Mutations in a minibinder designed against a DUF721 domain-containing protein

The target is a DUF721 domain-containing protein from an unclassified member of candidate division Zixibacteria.

Target sequence: MGYTKAPESLSSVLGNLLKKRGWERKIKEFQALANWPKIVGPKVAENSKPVRIEGQKLFVRVENSVWKNELVFMQKEIKEKLNKSVNGEVIKDIIFVN

Starting binder sequence: GEESEEERERIKRKAREAIRSLPLPDSQREELHKIVERAADASLAWLRRYYRFLEEMLREQRRARRRERRRRERRERRERERGERERRQ

A model of the two together, with the target as the first chain:
């Protein structure tokens, strides 16, 4: 006789944690960061580096002022595409930094 | 430098290990693996934040499993004791 009974499914336990802790949203935030190159294309991706999401703000490092100006004008479209790619409203603003 | 590259590869390895330990469907596990590669390409700081998040998920999953196991054991013990008292009366 074993000392313990068979545990419940691990995926069921993790699913409950995802809902309770809001981690589904956090995973979508990380997925949105991962989708950056696909959304903006290879040339923009080579000149921009998404850094983090904090308080629904996506911080993106852009050192080239020409690219920074272009991205500022496109930020609403980029935000919408990123949110759509993760089926959620995880980004409210994009902040471009040096 | 070479030290930053070594640290990046070390963290990538640990992140992949953490993802393998999570009880997720293969499609979700694959999505988490894609994030490892993108985070590593973006910055070491991003990769570290992602790894810390993955570790937090593992720790909380283990805690939740322990709590659920203890609750089940207490419930089963109470049910056995009730049944034994009823049979002896």
């Amino acid at each position: 006789m074993g000392y313990t009974k068979a545990p419940e499914s691990l995926s069921s336990v993790l699913g409950n944690l995802l809902k309770k802790r809001g981690w589904e949203r956090k995973i979508k935030e990380f997925q949105a960061l991962a989708n950056w190159p696909k959304i903006v294309g290879p040339k923009v991706a080579e000149n921009s580096k998404p850094v983090r999401i904090e308080g629904q703000k996506l911080f993106v490092r852009v050192e080239n002022s020409v690219w920074k100006n272009e991205l500022v004008f496109m930020q609403k479209e980029i935000k919408e595409k990123l949110n759509k790619s993760v089926n959620g409203e995880v980004i409210k603003d994009i902040i471009f930094v040096n | 430098g070479e030290e930053s590259e070594e640290e990046r590869e070390r963290i990538k390895r640990k992140a992949r290990e953490a993802i393998r330990s999570l009880p997720l469907p293969d499609s979700q596990r694959e999505e988490l693996h894609k994030i490892v590669e993108r985070a590593a390409d973006a910055s070491l700081a991003w990769l570290r934040r992602y790894y810390r998040f993955l570790e937090e998920m593992l720790r909380e999953q283990r805690r939740a499993r322990r709590r659920e196991r203890r609750r089940r054991e207490r419930r089963e013990r109470r049910e056995r004791e009730r049944g034994e008292r009823e049979r002896r009366q």

Every structure and every statement about binding here is a computational prediction, with no measurement behind it.

Design 1. Mutating binder Glu56 to Phe and Gln61 to Val gives a design about as likely to bind as the starting one, by the model. Phe56 rests against target Trp23, as the glutamate does. Gln61 grazes target Leu10, Val13, Leu14 and Leu17, whereas the shorter valine brushes only Leu14. Both replacements are more hydrophobic, but neither finds a new partner. The starting design remains the running best.

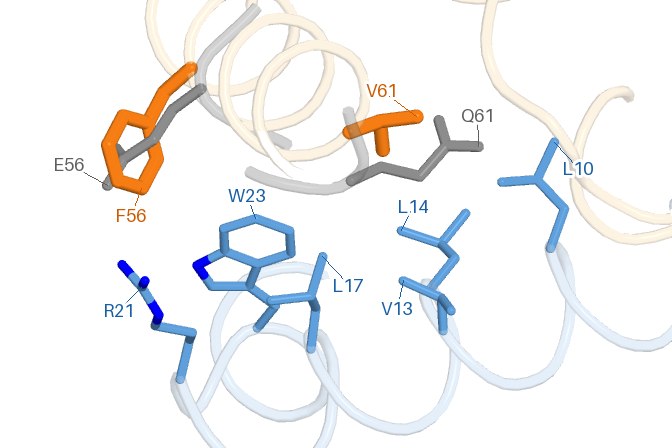
Binder Glu56 to Phe and Gln61 to Val near target Leu14, Leu17 and Trp23, with old side chains gray, new ones orange and target residues blue. Each close-up shows one of several predicted models, with close polar atoms joined by dashes; the text follows the consensus of the predictions, so the two can differ.

Design 2. With binder Phe53 changed to Leu, the model finds binding less likely. The phenylalanine, in helix 3, nestles among target Trp23, Lys26, Ile27 and Phe30. Leucine keeps Lys26 and Phe30 but loses Trp23 and Ile27, and binder Arg49 also parts from target Arg52. The broad ring probably fills this site better than a smaller aliphatic group can. Phe53 is kept.

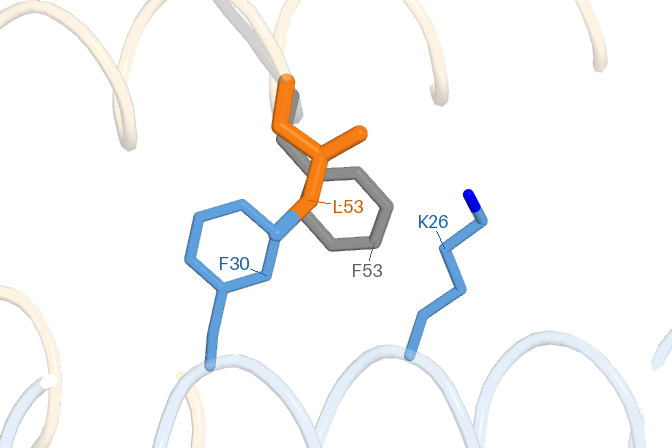
Binder Phe53 to Leu beside target Lys26 and Phe30, with the old binder laid onto the new pose.

Design 3. Binder Arg87 to Ala leaves the predicted likelihood of binding about the same. The position lies at the far end of helix 3, where neither side chain makes a lasting contact with the target. The running best is unchanged.

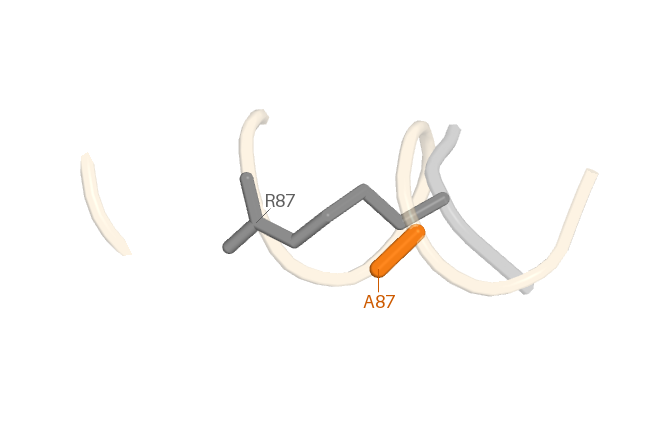
Binder Arg87 to Ala, with the old binder laid onto the new pose and no target residue close enough to draw.

Design 4. The mutation of binder Arg67 to Glu makes binding neither more nor less likely, by the model. Neither residue engages the target steadily from this point on helix 3, which may be why the charge reversal is tolerated. It is not carried forward.

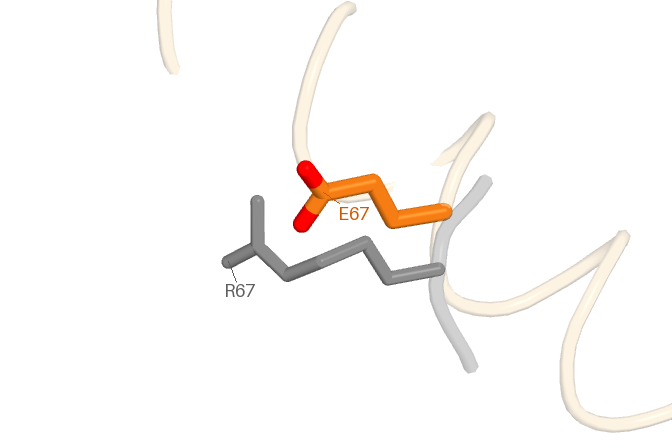
Binder Arg67 to Glu, with no target residue near enough to be shown.

Design 5. Binder Glu60 becomes Asp, and the model rates the design about as likely to bind as the running best. The glutamate forms a salt bridge with target Arg21 and lies against Leu17 and Trp23. Aspartate, one methylene shorter, gives up those nonpolar contacts but retains the bridge, suggesting that the charge pair matters more than the length of the side chain. Glu60 stays.

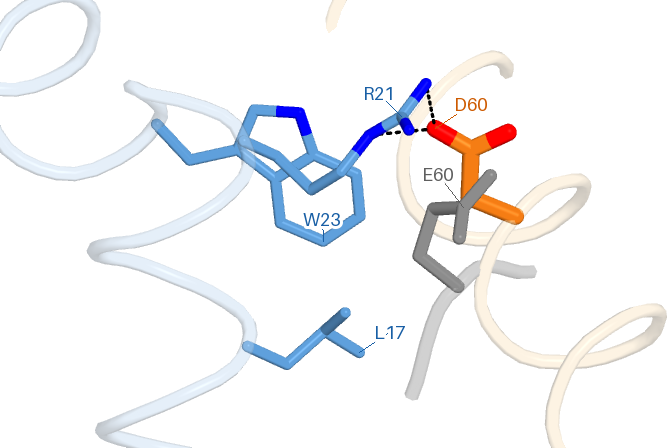
Binder Glu60 to Asp with target Leu17, Arg21 and Trp23.

Design 6. Replacing binder Arg72 with Phe has no appreciable effect on predicted binding. Like the arginine, the aromatic ring finds no steady partner on the target, so its hydrophobic surface seems to go unused. The mutation is set aside.

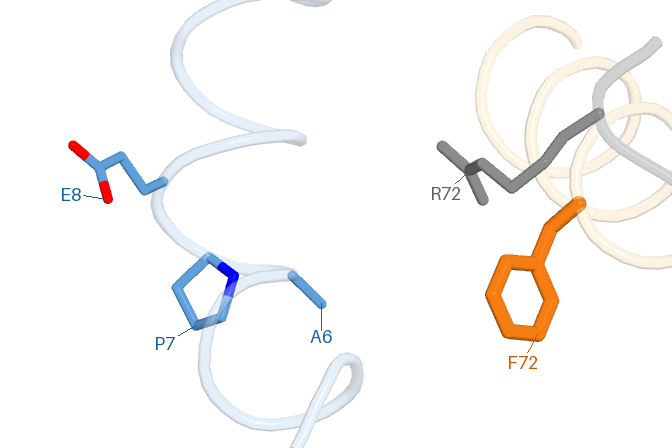
Binder Arg72 to Phe near target Ala6, Pro7 and Glu8.

Design 7. Binder Arg69 to Lys yields a design that, by the model, is about equally likely to bind. The exchange preserves the positive charge at a helix 3 position with no persistent target contact before or after. The starting design is still the running best.

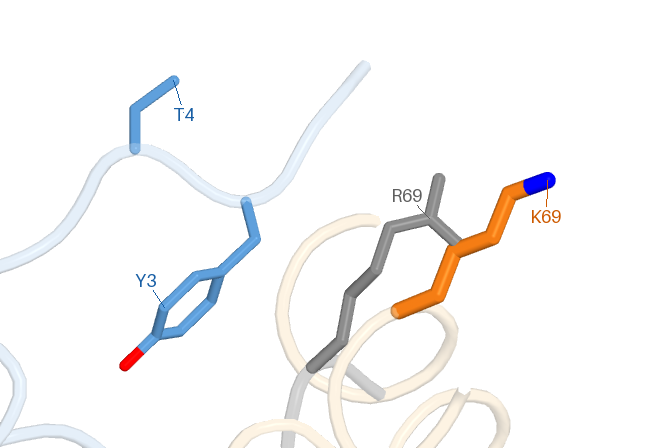
Binder Arg69 to Lys near target Tyr3 and Thr4.

Design 8. When binder Leu32 is mutated to Gln and Arg38 to Phe, the design is less likely to bind, by the model. In the running best these helix 2 residues lie against target Ile27 and Ala34, respectively. The mutant cannot be placed reliably on the target, so its contacts are unknown. A polar amide may suit Ile27 poorly, or a rigid ring may crowd Ala34, but the two effects cannot be separated. Neither mutation is kept.

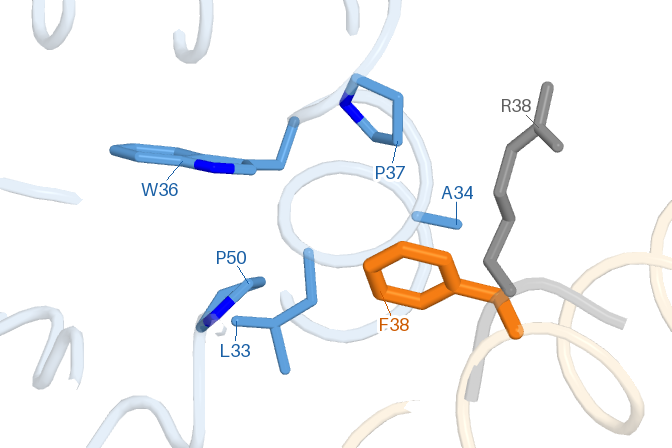
Binder Arg38 to Phe with target Leu33, Ala34, Trp36, Pro37 and Pro50.

Design 9. Binder Leu22 to Met, combined with Leu32 to Gln, makes binding far less likely in the model. Leu22 sits in a loop and touches target Leu14, while Leu32 meets target Ile27. Again the mutant's position on the target is uncertain. Gln32 is shared with design 8, which points toward a need for a nonpolar side chain there, although the methionine may also contribute. Both leucines are retained.

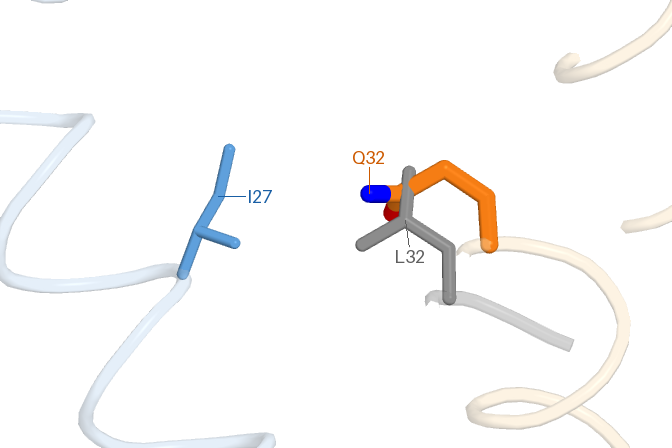
Binder Leu32 to Gln beside target Ile27.

Design 10. With binder Glu76 changed to Gly, the modelled chance of binding is much the same. Glycine tends to destabilize helices, but this position late in helix 3 has no stable target contact with either residue, and no cost is apparent. The running best stands.

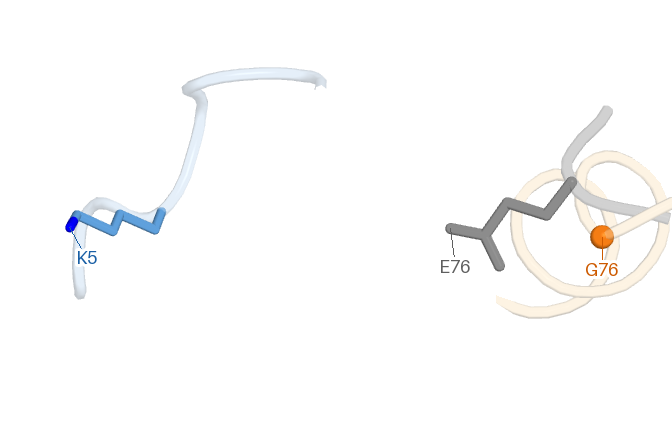
Binder Glu76 to Gly near target Lys5.

Design 11. Binder Met57 to Ile is, by the model, about as likely to bind as the running best. Methionine contacts target Trp23, and isoleucine keeps that contact while adding Leu18. Binder Ala42 also comes against target Pro50. Either hydrophobic side chain appears adequate, and the contacts do not explain why these additions bring no gain. Met57 remains.

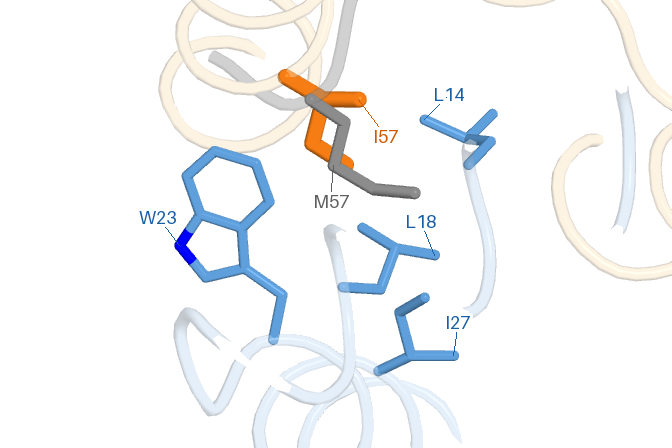
Binder Met57 to Ile with target Leu14, Leu18, Trp23 and Ile27.

Design 12. Mutating binder Arg38 to Gly and Gln61 to Met produces a design more likely to bind, by the model. Where Gln61 only skims the target, Met61 settles against target Leu14, Leu18 and Trp23. Its long, flexible, nonpolar side chain plausibly reaches a hydrophobic patch that the valine of design 1 cannot fill. Gly38 keeps only a faint version of the arginine's contact with target Ala34, and may allow a closer approach.

Elsewhere, binder Asp41 gains a backbone hydrogen bond to target Lys49, binder Arg49 meets target Phe30, and binder Arg75 meets target Pro7, while binder Leu24 leaves target Leu14. Neither mutation is tested alone, so the gain belongs to the pair. This design becomes the running best.

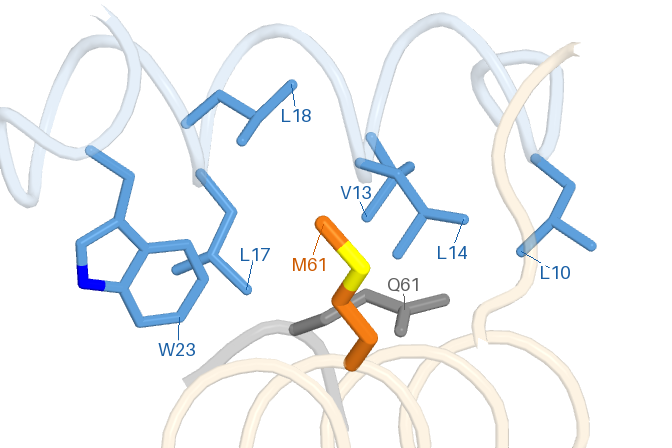
Binder Gln61 to Met among target Leu10, Val13, Leu14, Leu17, Leu18 and Trp23.

Design 13. Binder Tyr50 to Trp lowers the predicted likelihood of binding relative to the new running best. Both rings, carried on helix 3, lie against target Phe30, but the backbone hydrogen bond from binder Asp41 to target Lys49 disappears. The larger indole adds no partner and may disturb the neighboring fit. Tyr50 is kept.

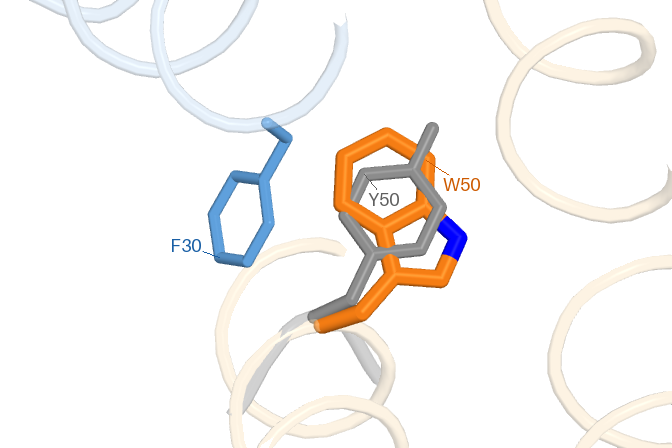
Binder Tyr50 to Trp beside target Phe30.

Design 14. The combination of binder Leu32 to Lys and Phe53 to Tyr is far less likely to bind, by the model. Both original residues touch target Ile27, and Phe53 also contacts Trp23, Lys26 and Phe30. No dependable arrangement of the mutant complex emerges. Burying a charge or a hydroxyl in this largely nonpolar site could be costly, though neither mutation can be blamed individually. Both are discarded.

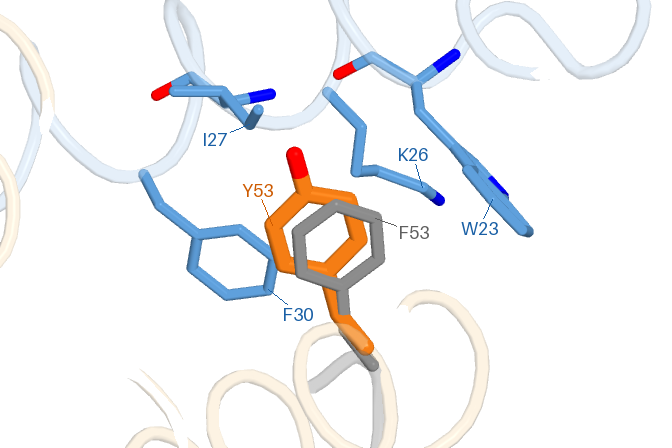
Binder Phe53 to Tyr with target Trp23, Lys26, Ile27 and Phe30, the variant laid onto the earlier design's pose.

Design 15. Binder Gln28 to Ala together with Glu60 to Asp leaves the design less likely to bind, according to the model. Asp60 preserves the salt bridge to target Arg21 and the contact with Trp23, but the binder shifts. Gln28, in helix 2, lightly touches target Leu18, whereas Ala28 lies against Leu10. Binder Leu24, Pro25 and Glu31 pick up target Leu14, Val13 and Leu10, respectively. In exchange, binder Pro23 loses target Leu14, binder Asp41 loses its hydrogen bond to target Lys49, and binder Arg49 loses target Arg52. The tolerance of Asp60 in design 5 casts suspicion on Ala28, but that result comes from a different background. Neither mutation is adopted.

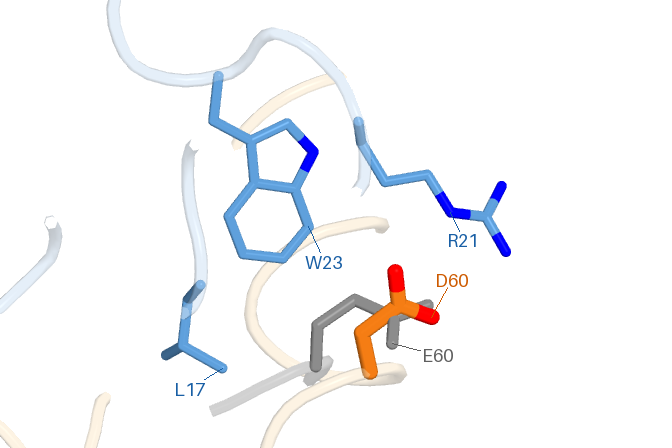
Binder Glu60 to Asp alongside target Leu17, Arg21 and Trp23.

Design 16. The model judges binding less likely after binder Ile35 is mutated to Val and Glu68 to Pro. Valine, in helix 2, maintains the isoleucine's contacts with target Phe30 and Gln31, though with less bulk. Glu68 brushes target Pro7, Glu8 and Val13, while proline has no steady contact, and binder Arg75 loses target Pro7. Proline may bend helix 3 away from the target, but looser packing by valine could also contribute. The running best is unchanged.

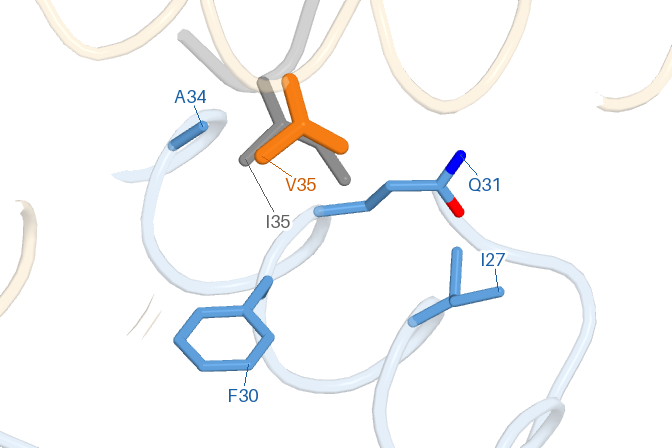
Binder Ile35 to Val with target Ile27, Phe30, Gln31 and Ala34.

Design 17. Changing binder Trp46 to Leu makes the design more likely to bind, by the model. Leucine keeps the tryptophan's contacts from helix 3 to target Phe30 and Leu33, and binder Ala42 now rests against target Pro37 and Pro50. The smaller side chain probably lets the end of helix 2 sit closer. Binder Asp41 loses its hydrogen bond to target Lys49, so that bond appears dispensable and is unlikely by itself to explain designs 13 and 15. Leu46 joins Gly38 and Met61 in the running best.

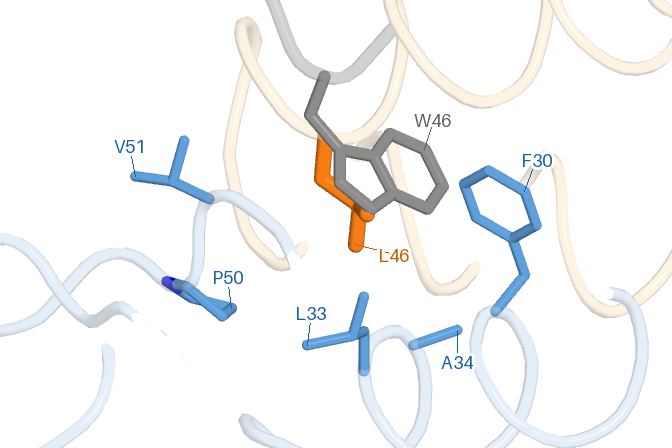
Binder Trp46 to Leu with target Phe30, Leu33, Ala34, Pro50 and Val51.

Design 18. With binder Arg88 changed to Val and Gln89 to Ser, predicted binding is about as likely as for the running best. These C-terminal positions make no sustained contact with the target in either form. The mutations are not carried forward.

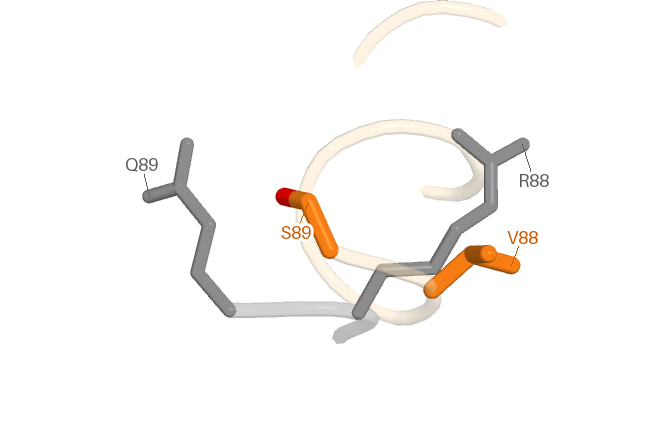
Binder Arg88 to Val and Gln89 to Ser, with the old binder laid onto the new pose and no target residue close enough to draw.

The best design overall is design 17, which carries Arg38 to Gly, Trp46 to Leu and Gln61 to Met. By the model, it is far more likely to bind than the starting design, and its interface is predicted with confidence.

Final binder sequence: GEESEEERERIKRKAREAIRSLPLPDSQREELHKIVEGAADASLALLRRYYRFLEEMLREMRRARRRERRRRERRERRERERGERERRQ

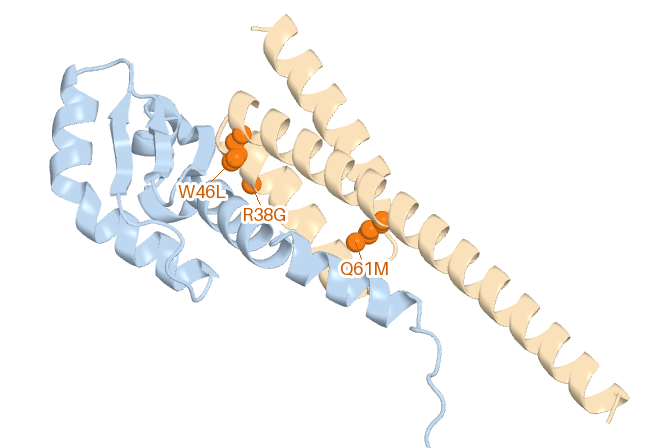
The whole final complex, with the target pale blue, the binder pale orange and the side chains that differ from the start shown as orange spheres.

Against this target, the predictions favor a binder that covers the hydrophobic helical surface running from Leu14 through Trp23 and Ile27 to Phe30 and Leu33 with side chains of well-matched size. At the center, binder position 53 does best with Phe, flanked by Leu32 against target Ile27 and by Ile35 and Tyr50 against target Phe30. Binder position 46 favors Leu over Trp, and position 57 accepts Met or Ile beside target Trp23. A long nonpolar Met61, reaching target Leu14 and Trp23, is favored in combination with Gly38.

At the edges, an acidic binder residue at position 60 pairs with target Arg21. Binder Ala42 lies against target Pro37 and Pro50, and binder Ser43 hydrogen-bonds to the backbone of target Pro50, although neither binder position is tested by mutation.

The predictions disfavor Trp at binder positions 46 and 50 and Leu at 53. On the weaker evidence of paired mutations, they also argue against polar or charged residues at 32, Tyr at 53 and proline within helix 3. Mutations at positions in the binder's C-terminal stretch that lack a steady target contact make little predicted difference.